User: The target is a beta-hydroxyacyl-ACP dehydratase from Betaproteobacteria: MPFETTWAVAPDHPAFAGHFPGAPILPGVVLLDTVLLWAETVTDSVAGQIGNAKFLSPVRPGDLLTLALVCATPGNARFDIGCGSRKVATGQLSLTPRVLP

The starting nanobody, numbered sequentially along its chain: QVQLQESGGGLVQAGDSLRLSCAASGRTSSIKMMGWFRQAPGKEREFVAGITFEPVLLHYADFVKGRFTISRDNVKNTVYLQMNSLKPEDTAVYYCAAGLRMGRPWIPEEYDYWGQGTQVTVSS

Predicted structure:
Amino acid sequence: MPFETTWAVAPDHPAFAGHFPGAPILPGVVLLDTVLLWAETVTDSVAGQIGNAKFLSPVRPGDLLTLALVCATPGNARFDIGCGSRKVATGQLSLTPRVLP
Amino acid sequence: QVQLQESGGGLVQAGDSLRLSCAASGRTSSIKMMGWFRQAPGKEREFVAGITFEPVLLHYADFVKGRFTISRDNVKNTVYLQMNSLKPEDTAVYYCAAGLRMGRPWIPEEYDYWGQGTQVTVSS
Repeated sequence: MPFETTWAVAPDHPAFAGHFPGAPILPGVVLLDTVLLWAETVTDSVAGQIGNAKFLSPVRPGDLLTLALVCATPGNARFDIGCGSRKVATGQLSLTPRVLP
Repeated sequence: QVQLQESGGGLVQAGDSLRLSCAASGRTSSIKMMGWFRQAPGKEREFVAGITFEPVLLHYADFVKGRFTISRDNVKNTVYLQMNSLKPEDTAVYYCAAGLRMGRPWIPEEYDYWGQGTQVTVSS
């Protein structure tokens, strides 16, 4: 079963300050950090570094994003970020479950 | 050391709207997520909607189908559930819950504090 959530990017999100005056864009690192945190939470896992990340369109204040995670193989997941029909970002990450024997 | 007070329930007709409120008091700075659950007589408690606080992530049960919206007022430490297009099937006691860790909002065991509930009754 894929995981999905909606991320309400606050119009006053602090990451917009200084990035960039007159044309605020959410930094790509904020997108990736959010996906990492979310993926670890919903899968109860420790995430490795994100691989093959692609940033397809910018995120602006007030955007309502859809985050999707598909765990097709053990320990490997694909994420997709969209805004309506617009693709925002994609990538892969590794997940190691926190449950230990 | 967190207390939750639901309000806004009542008796309405099918198709009506209601807005539920959940006011948090106590050590509210420790709250990382809040959610709404409901329980009809003779049924198990089921997830309705949840919101994490940072980042702001929203989750809805499938039966919501865009009819309900969860939101938060940071200043008032209050979470709302706007319920539109109400159906008789939505009749239940609605409970607010708060978690001290960012978790899976649809899992009741991941919440640390619960309100007393507010009755919503939708007549046909």

Advisor: Every structure and binding effect discussed here is inferred by computation, not observed in an experiment.

User: The first candidate swaps L to F at position 57, in the binder's CDR2. What happens?

Advisor: L57 rests against the target's W7 and W38. With F, the candidate ranks far better and becomes the working design. The ring keeps those partners and adds the target's T5, T34 and L67, probably filling the space between strand and helix more fully than leucine does. Nearby, the binder's P55 gains contact with the target's L37, while its L58 loses a backbone hydrogen bond to the target's T5.

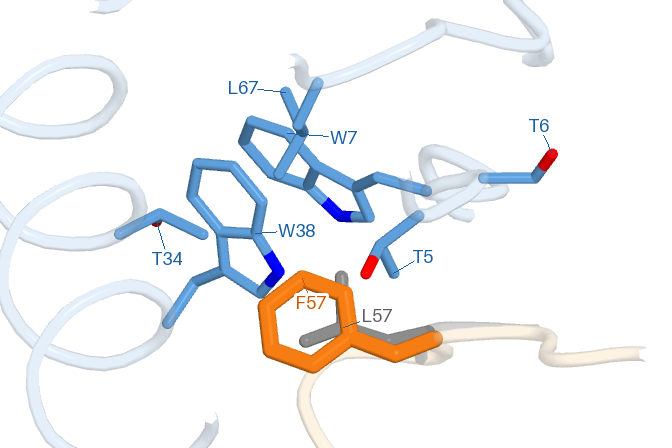
L to F at position 57 amid the target's T5, W7, T34, W38 and L67, with the old side chain gray, the new one orange and target residues blue. Each close-up shows one of several predicted models, with close polar atoms joined by dashes; the description keeps to bonds found in a majority of the models.

User: What about I to L at position 107, in CDR3?

Advisor: I107 has no lasting contact with the target. The swap is predicted to be tolerated, with no real gain, so the working design keeps I. Leucine finds no steady partner either, which likely explains why exchanging these similar side chains matters so little.

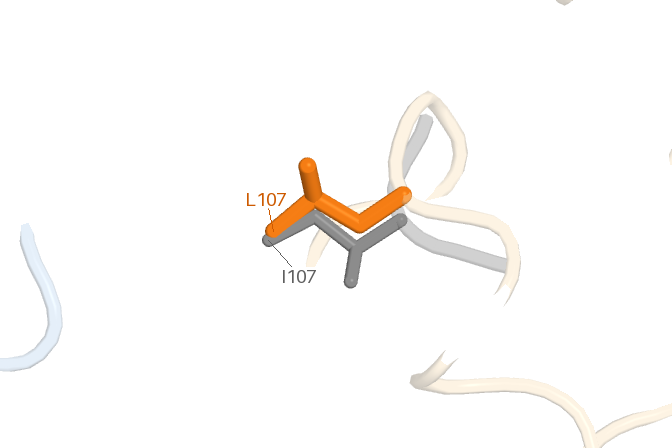
I to L at position 107, with no target residue near enough to draw.

User: And P to Q at position 55, in CDR2?

Advisor: P55 sits against T34 and L37 on the target's helix. This candidate ranks worse. Glutamine only grazes those residues and the target's W7. A flexible, polar side chain seems a poor substitute for proline's compact ring, which may also hold the loop in shape.

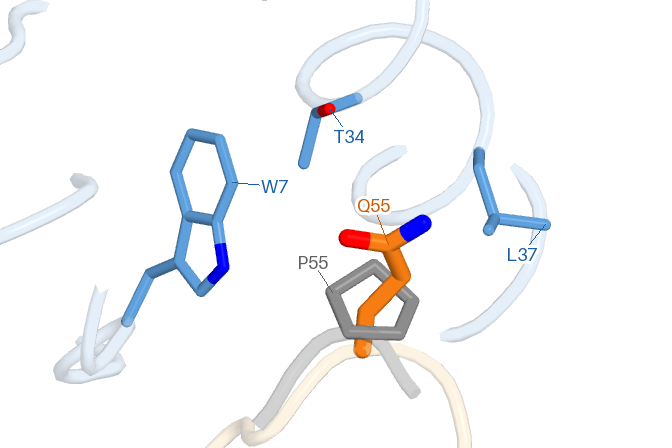
P to Q at position 55, near the target's W7, T34 and L37.

User: How does F to S at position 57 fare?

Advisor: F57 lies among the target's T5, W7, T34, W38 and L67. The serine version is predicted to bind far worse. It yields no reliable bound arrangement, so its contacts cannot be described. Presumably a small, polar residue leaves this largely hydrophobic space unfilled.

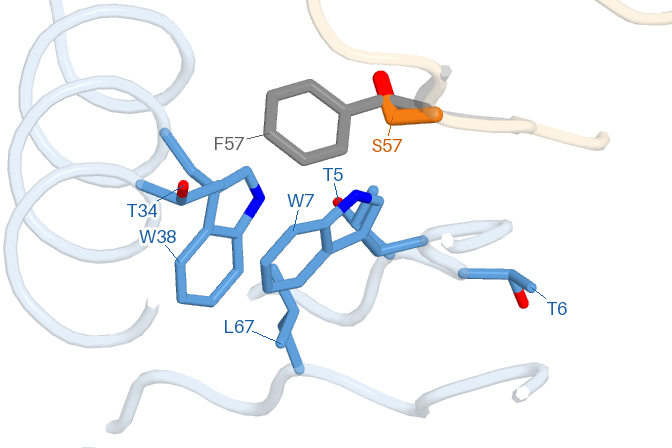
F to S at position 57, laid onto the earlier pose beside the target's W7, T34 and W38.

User: What does W to Y at position 106, in CDR3, do?

Advisor: W106 leans on the target's F3 and V42. The swap is predicted to be damaging. Tyrosine loses V42 and only brushes F3, although the binder's L58 regains its backbone hydrogen bond to the target's T5. Tryptophan's broader ring is probably needed to span both hydrophobic partners.

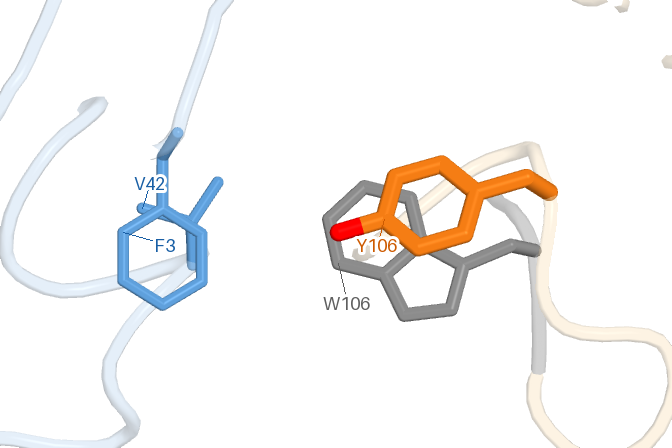
W to Y at position 106, with the target's F3 and V42.

User: Next is R to F at position 104, also in CDR3.

Advisor: R104 lies along the target's V42 and the loop residue D44. Phenylalanine ranks far worse, and its complex is too uncertain to interpret. Arginine may suit this spot because its long stem can cover valine while its positive tip approaches an acidic residue, a combination that a rigid, neutral ring cannot offer.

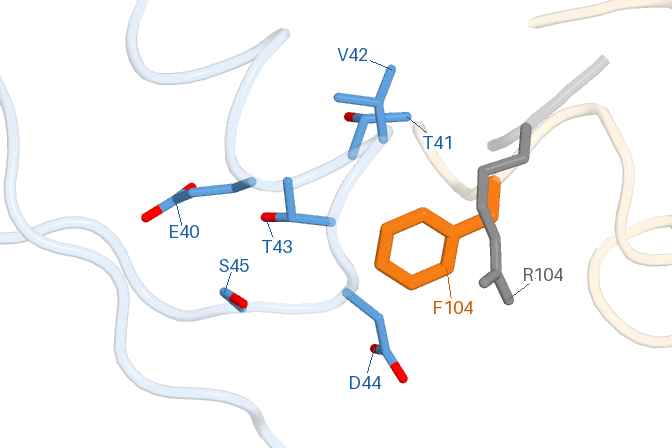
R to F at position 104, near the target's T41, V42 and D44.

User: What comes of H to D at position 59, in CDR2?

Advisor: H59 rests against the target's T5 and hydrogen-bonds to it. With aspartate, the candidate is predicted to bind far better and takes over as the working design. D59 keeps the hydrogen bond without the packing. The binder's L58 recovers its backbone bond to T5, while F57 loses touch with the target's L67. A short carboxylate may accept threonine's hydrogen bond well and let the neighboring backbone settle, though these small contact changes do not fully explain so large a gain.

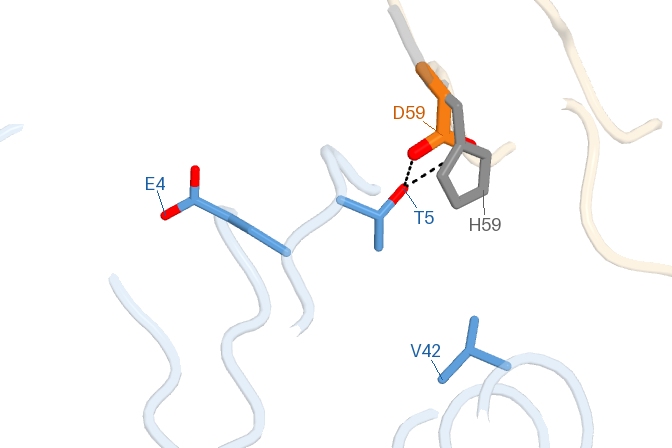
H to D at position 59, with the target's E4, T5 and V42.

User: With D59 in place, what does F to S at position 57 do?

Advisor: F57 now contacts the target's T5, W7, T34 and W38. Serine again ranks far worse, and again no dependable pose emerges. D59 apparently cannot make up for the missing ring.

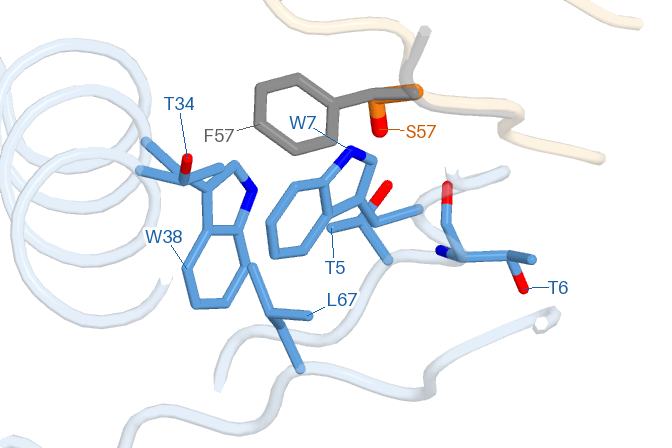
F to S at position 57, overlaid on the earlier pose near the target's T5, W7, T34 and W38.

User: How about P to W at position 55?

Advisor: P55 still meets the target's T34 and L37. Tryptophan is predicted to be severely damaging. It touches a wide area of the target, including W7, V35, W38, L65, L67 and I81, and hydrogen-bonds to T34, but the whole pose shifts. The binder's V56 leaves the target's A8 and bonds to T5 and T6 instead, F57 loses T5, and the binder's E54 meets W7. The large ring seems to fit only by pulling CDR2 out of register with the target's strand, at a cost its new contacts do not repay.

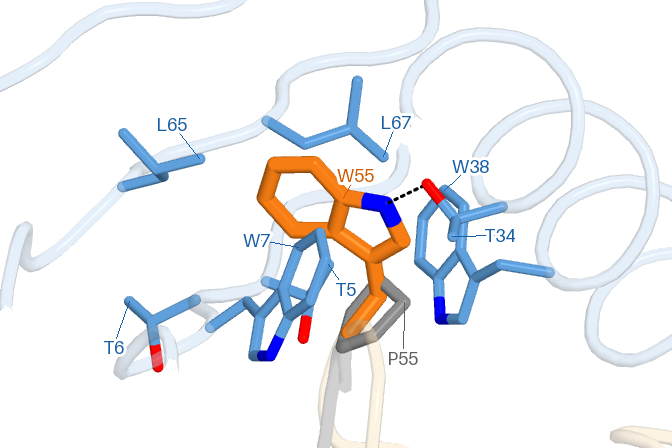
P to W at position 55, with the old binder laid onto the new pose near the target's W7, T34, W38, L65 and L67.

User: And V to T at position 56, in CDR2?

Advisor: V56 touches the target's A8, and their backbones share a hydrogen bond. The candidate ranks about the same, so V stays. Threonine preserves both interactions, probably because it has nearly the same branched shape and the bond does not involve the side chain.

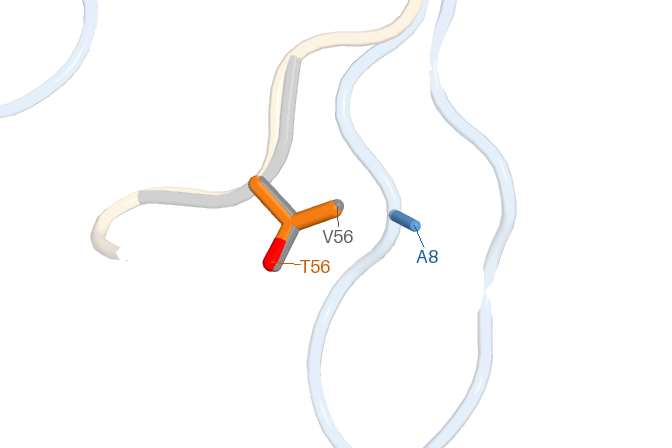
V to T at position 56, next to the target's A8.

User: What about L to T at position 58, in CDR2?

Advisor: L58 hydrogen-bonds through its backbone to the target's T5 and T6, and its side chain lies against T6. This version is predicted to bind far worse. The backbone bonds survive, but the packing against T6 disappears. Threonine is probably too short and polar to cover that part of the strand as leucine does.

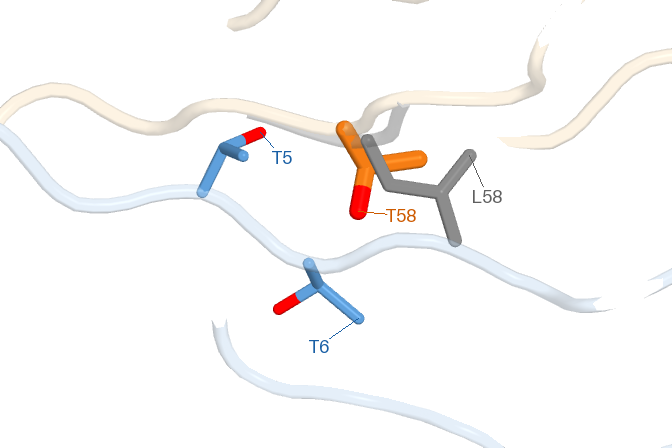
L to T at position 58, beside the target's T5 and T6.

User: Suppose the swap is P to Y at position 55.

Advisor: Proline's partners are the target's T34 and L37. Tyrosine ranks worse. It reaches the same residues, so the contacts alone do not explain the drop. The loss of proline's restraint on the backbone may be responsible.

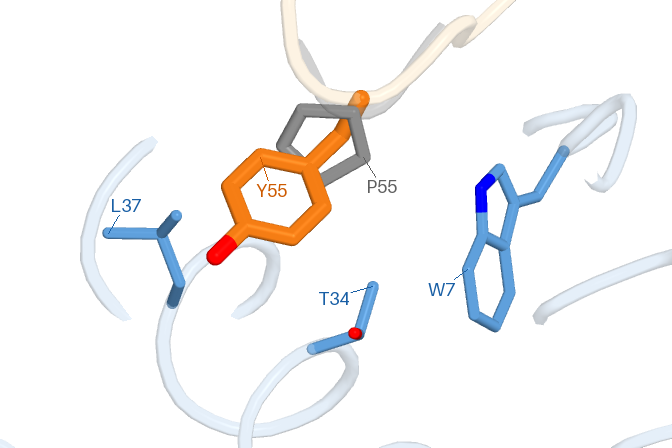
P to Y at position 55, with the target's W7, T34 and L37.

User: What happens with M to F at position 102, in CDR3?

Advisor: M102 touches L37 on the target's helix. The swap is predicted to be tolerated but no improvement, and the working design retains M. Phenylalanine contacts both L37 and T41. Elsewhere, the binder's R104 gains the target's T41 and F57 regains L67, while W106 loses F3. These changes may offset one another, and either hydrophobic side chain appears adequate here.

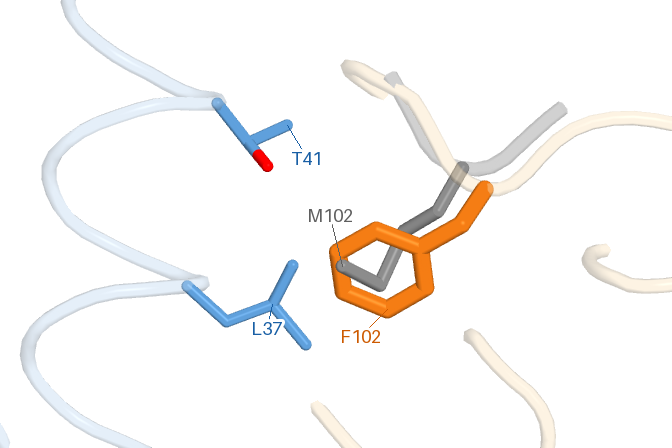
M to F at position 102, by the target's L37 and T41.

User: How does L to Q at position 58 turn out?

Advisor: L58 covers the target's T6 while bonding through its backbone to T5 and T6. Predicted binding is worse with glutamine. As with threonine, the backbone bonds remain and the packing against T6 goes. Length alone seems insufficient when the side chain ends in a polar group.

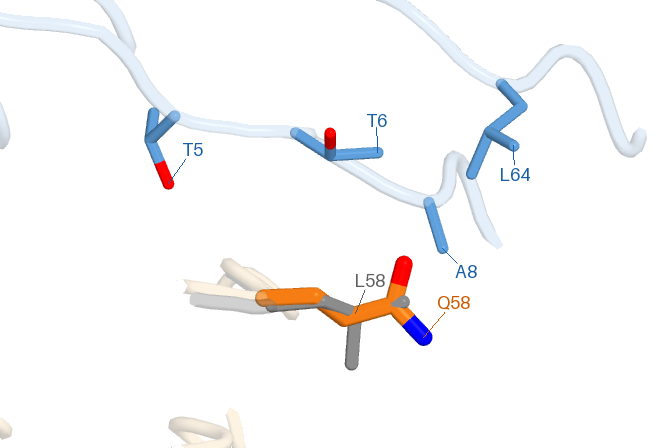
L to Q at position 58, near the target's T5, T6, A8 and L64.

User: And F to N at position 57?

Advisor: F57 nestles among the target's T5, W7, T34 and W38. Asparagine is predicted to be highly damaging, and the binder has no trustworthy placement on the target. Though larger than serine, a polar amide is probably still a poor match for the flanking tryptophans.

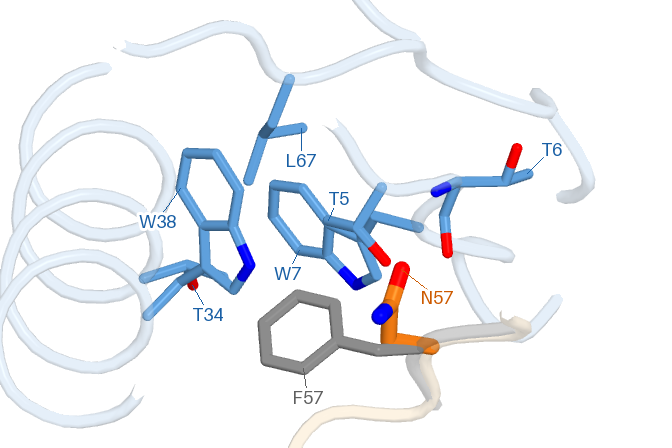
F to N at position 57, superposed on the earlier pose beside the target's W7, T34 and W38.

User: What does P to G at position 55 do?

Advisor: The proline ring lies against the target's T34 and L37. The glycine candidate ranks far worse. G55 forms a backbone hydrogen bond to the target's W7 but loses the helix contacts, and the binder's V56 no longer packs against A8. Glycine offers neither a side chain nor rigidity, so the loop likely sits less snugly.

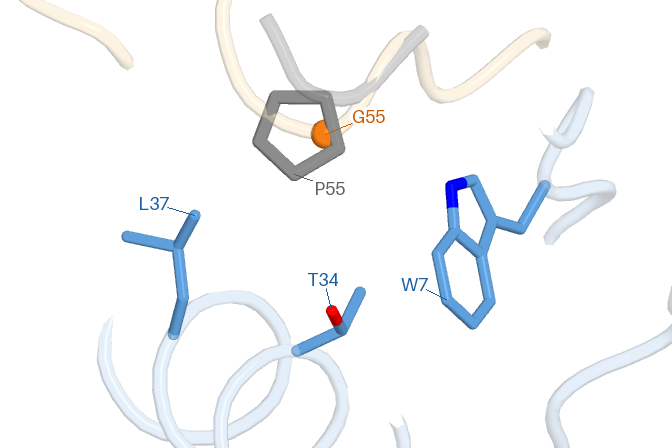
P to G at position 55, near the target's W7, T34 and L37.

User: What about F to Y at position 57?

Advisor: The phenyl ring contacts the target's T5, W7, T34 and W38. With tyrosine, the design is predicted to bind far worse, and no convincing pose is found. The only addition is a hydroxyl, which may crowd a tight space or be buried without a hydrogen-bond partner. Being aromatic is apparently not enough.

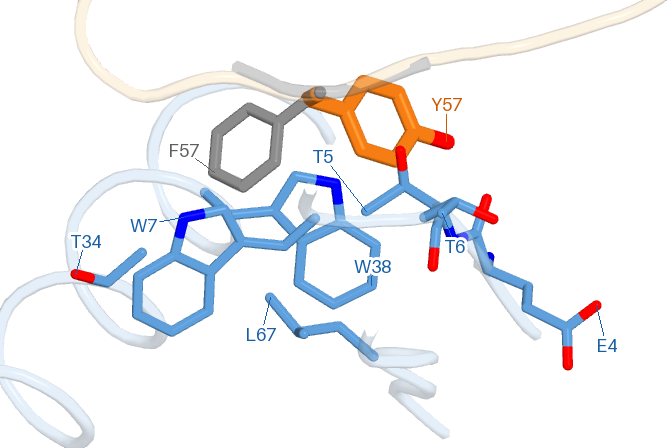
F to Y at position 57, placed on the earlier pose among the target's T5, W7, T34, W38 and L67.

User: How does L to F at position 58 compare?

Advisor: L58 has its side chain against the target's T6 and its backbone bonded to T5 and T6. Phenylalanine ranks worse. It keeps all of this and also reaches the target's A8, so lost contacts are not the explanation. Together with the threonine and glutamine results, this suggests that leucine's shape matters as well as its hydrophobicity.

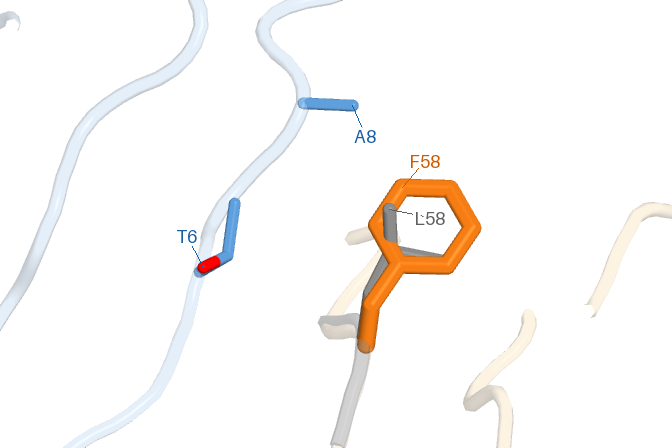
L to F at position 58, with the target's T6 and A8.

User: And D to S at position 59?

Advisor: D59 hydrogen-bonds to the target's T5. The swap is predicted to be very damaging. Serine loses the bond and makes only glancing contact with T5. It is probably too short to reach as aspartate and histidine do, and it lacks aspartate's strongly accepting carboxylate.

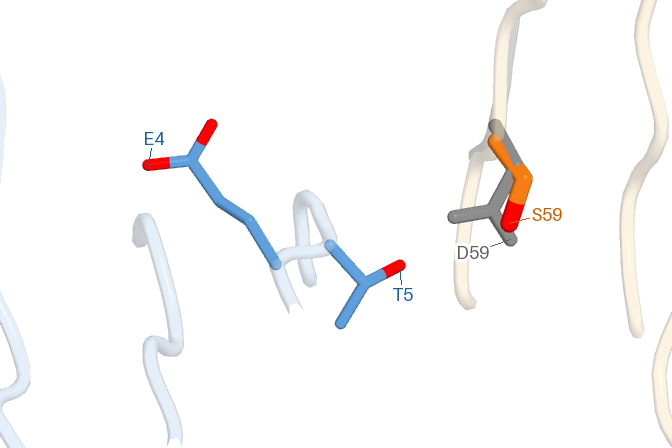
D to S at position 59, beside the target's E4 and T5.

User: Which design is best overall, and what does this target want from a binder?

Advisor: The best carries L to F at position 57 and H to D at position 59. It ranks far better than the start, and its interface is predicted with confidence.

Its sequence is: QVQLQESGGGLVQAGDSLRLSCAASGRTSSIKMMGWFRQAPGKEREFVAGITFEPVFLDYADFVKGRFTISRDNVKNTVYLQMNSLKPEDTAVYYCAAGLRMGRPWIPEEYDYWGQGTQVTVSS

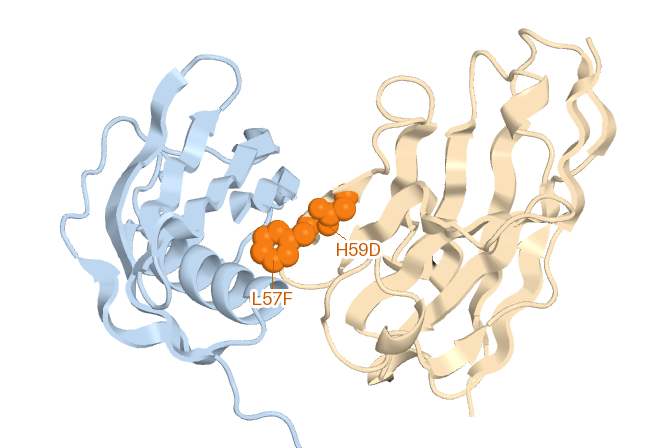
The whole final complex, with the target pale blue, the binder pale orange and side chains that differ from the start shown as orange spheres.

The predictions favor a CDR2 that pairs its backbone with the target's strand from T5 to A8 and sets phenylalanine at position 57 against the target's W7, T34 and W38. Around that anchor, they favor compact, rigid proline at 55 against the helix, leucine at 58 over the target's T6, and aspartate at 59 to hydrogen-bond with T5. In CDR3, they favor long, charged arginine at 104 by the target's V42 and broad tryptophan at 106 across F3 and V42. There is latitude for V or T at 56, M or F at 102, and I or L at 107.

The swaps predicted to weaken binding, and so best avoided, are polar groups at 57, even tyrosine's hydroxyl; flexible or bulky replacements at 55; polar or aromatic ones at 58; serine at 59; phenylalanine at 104; and the smaller tyrosine ring at 106.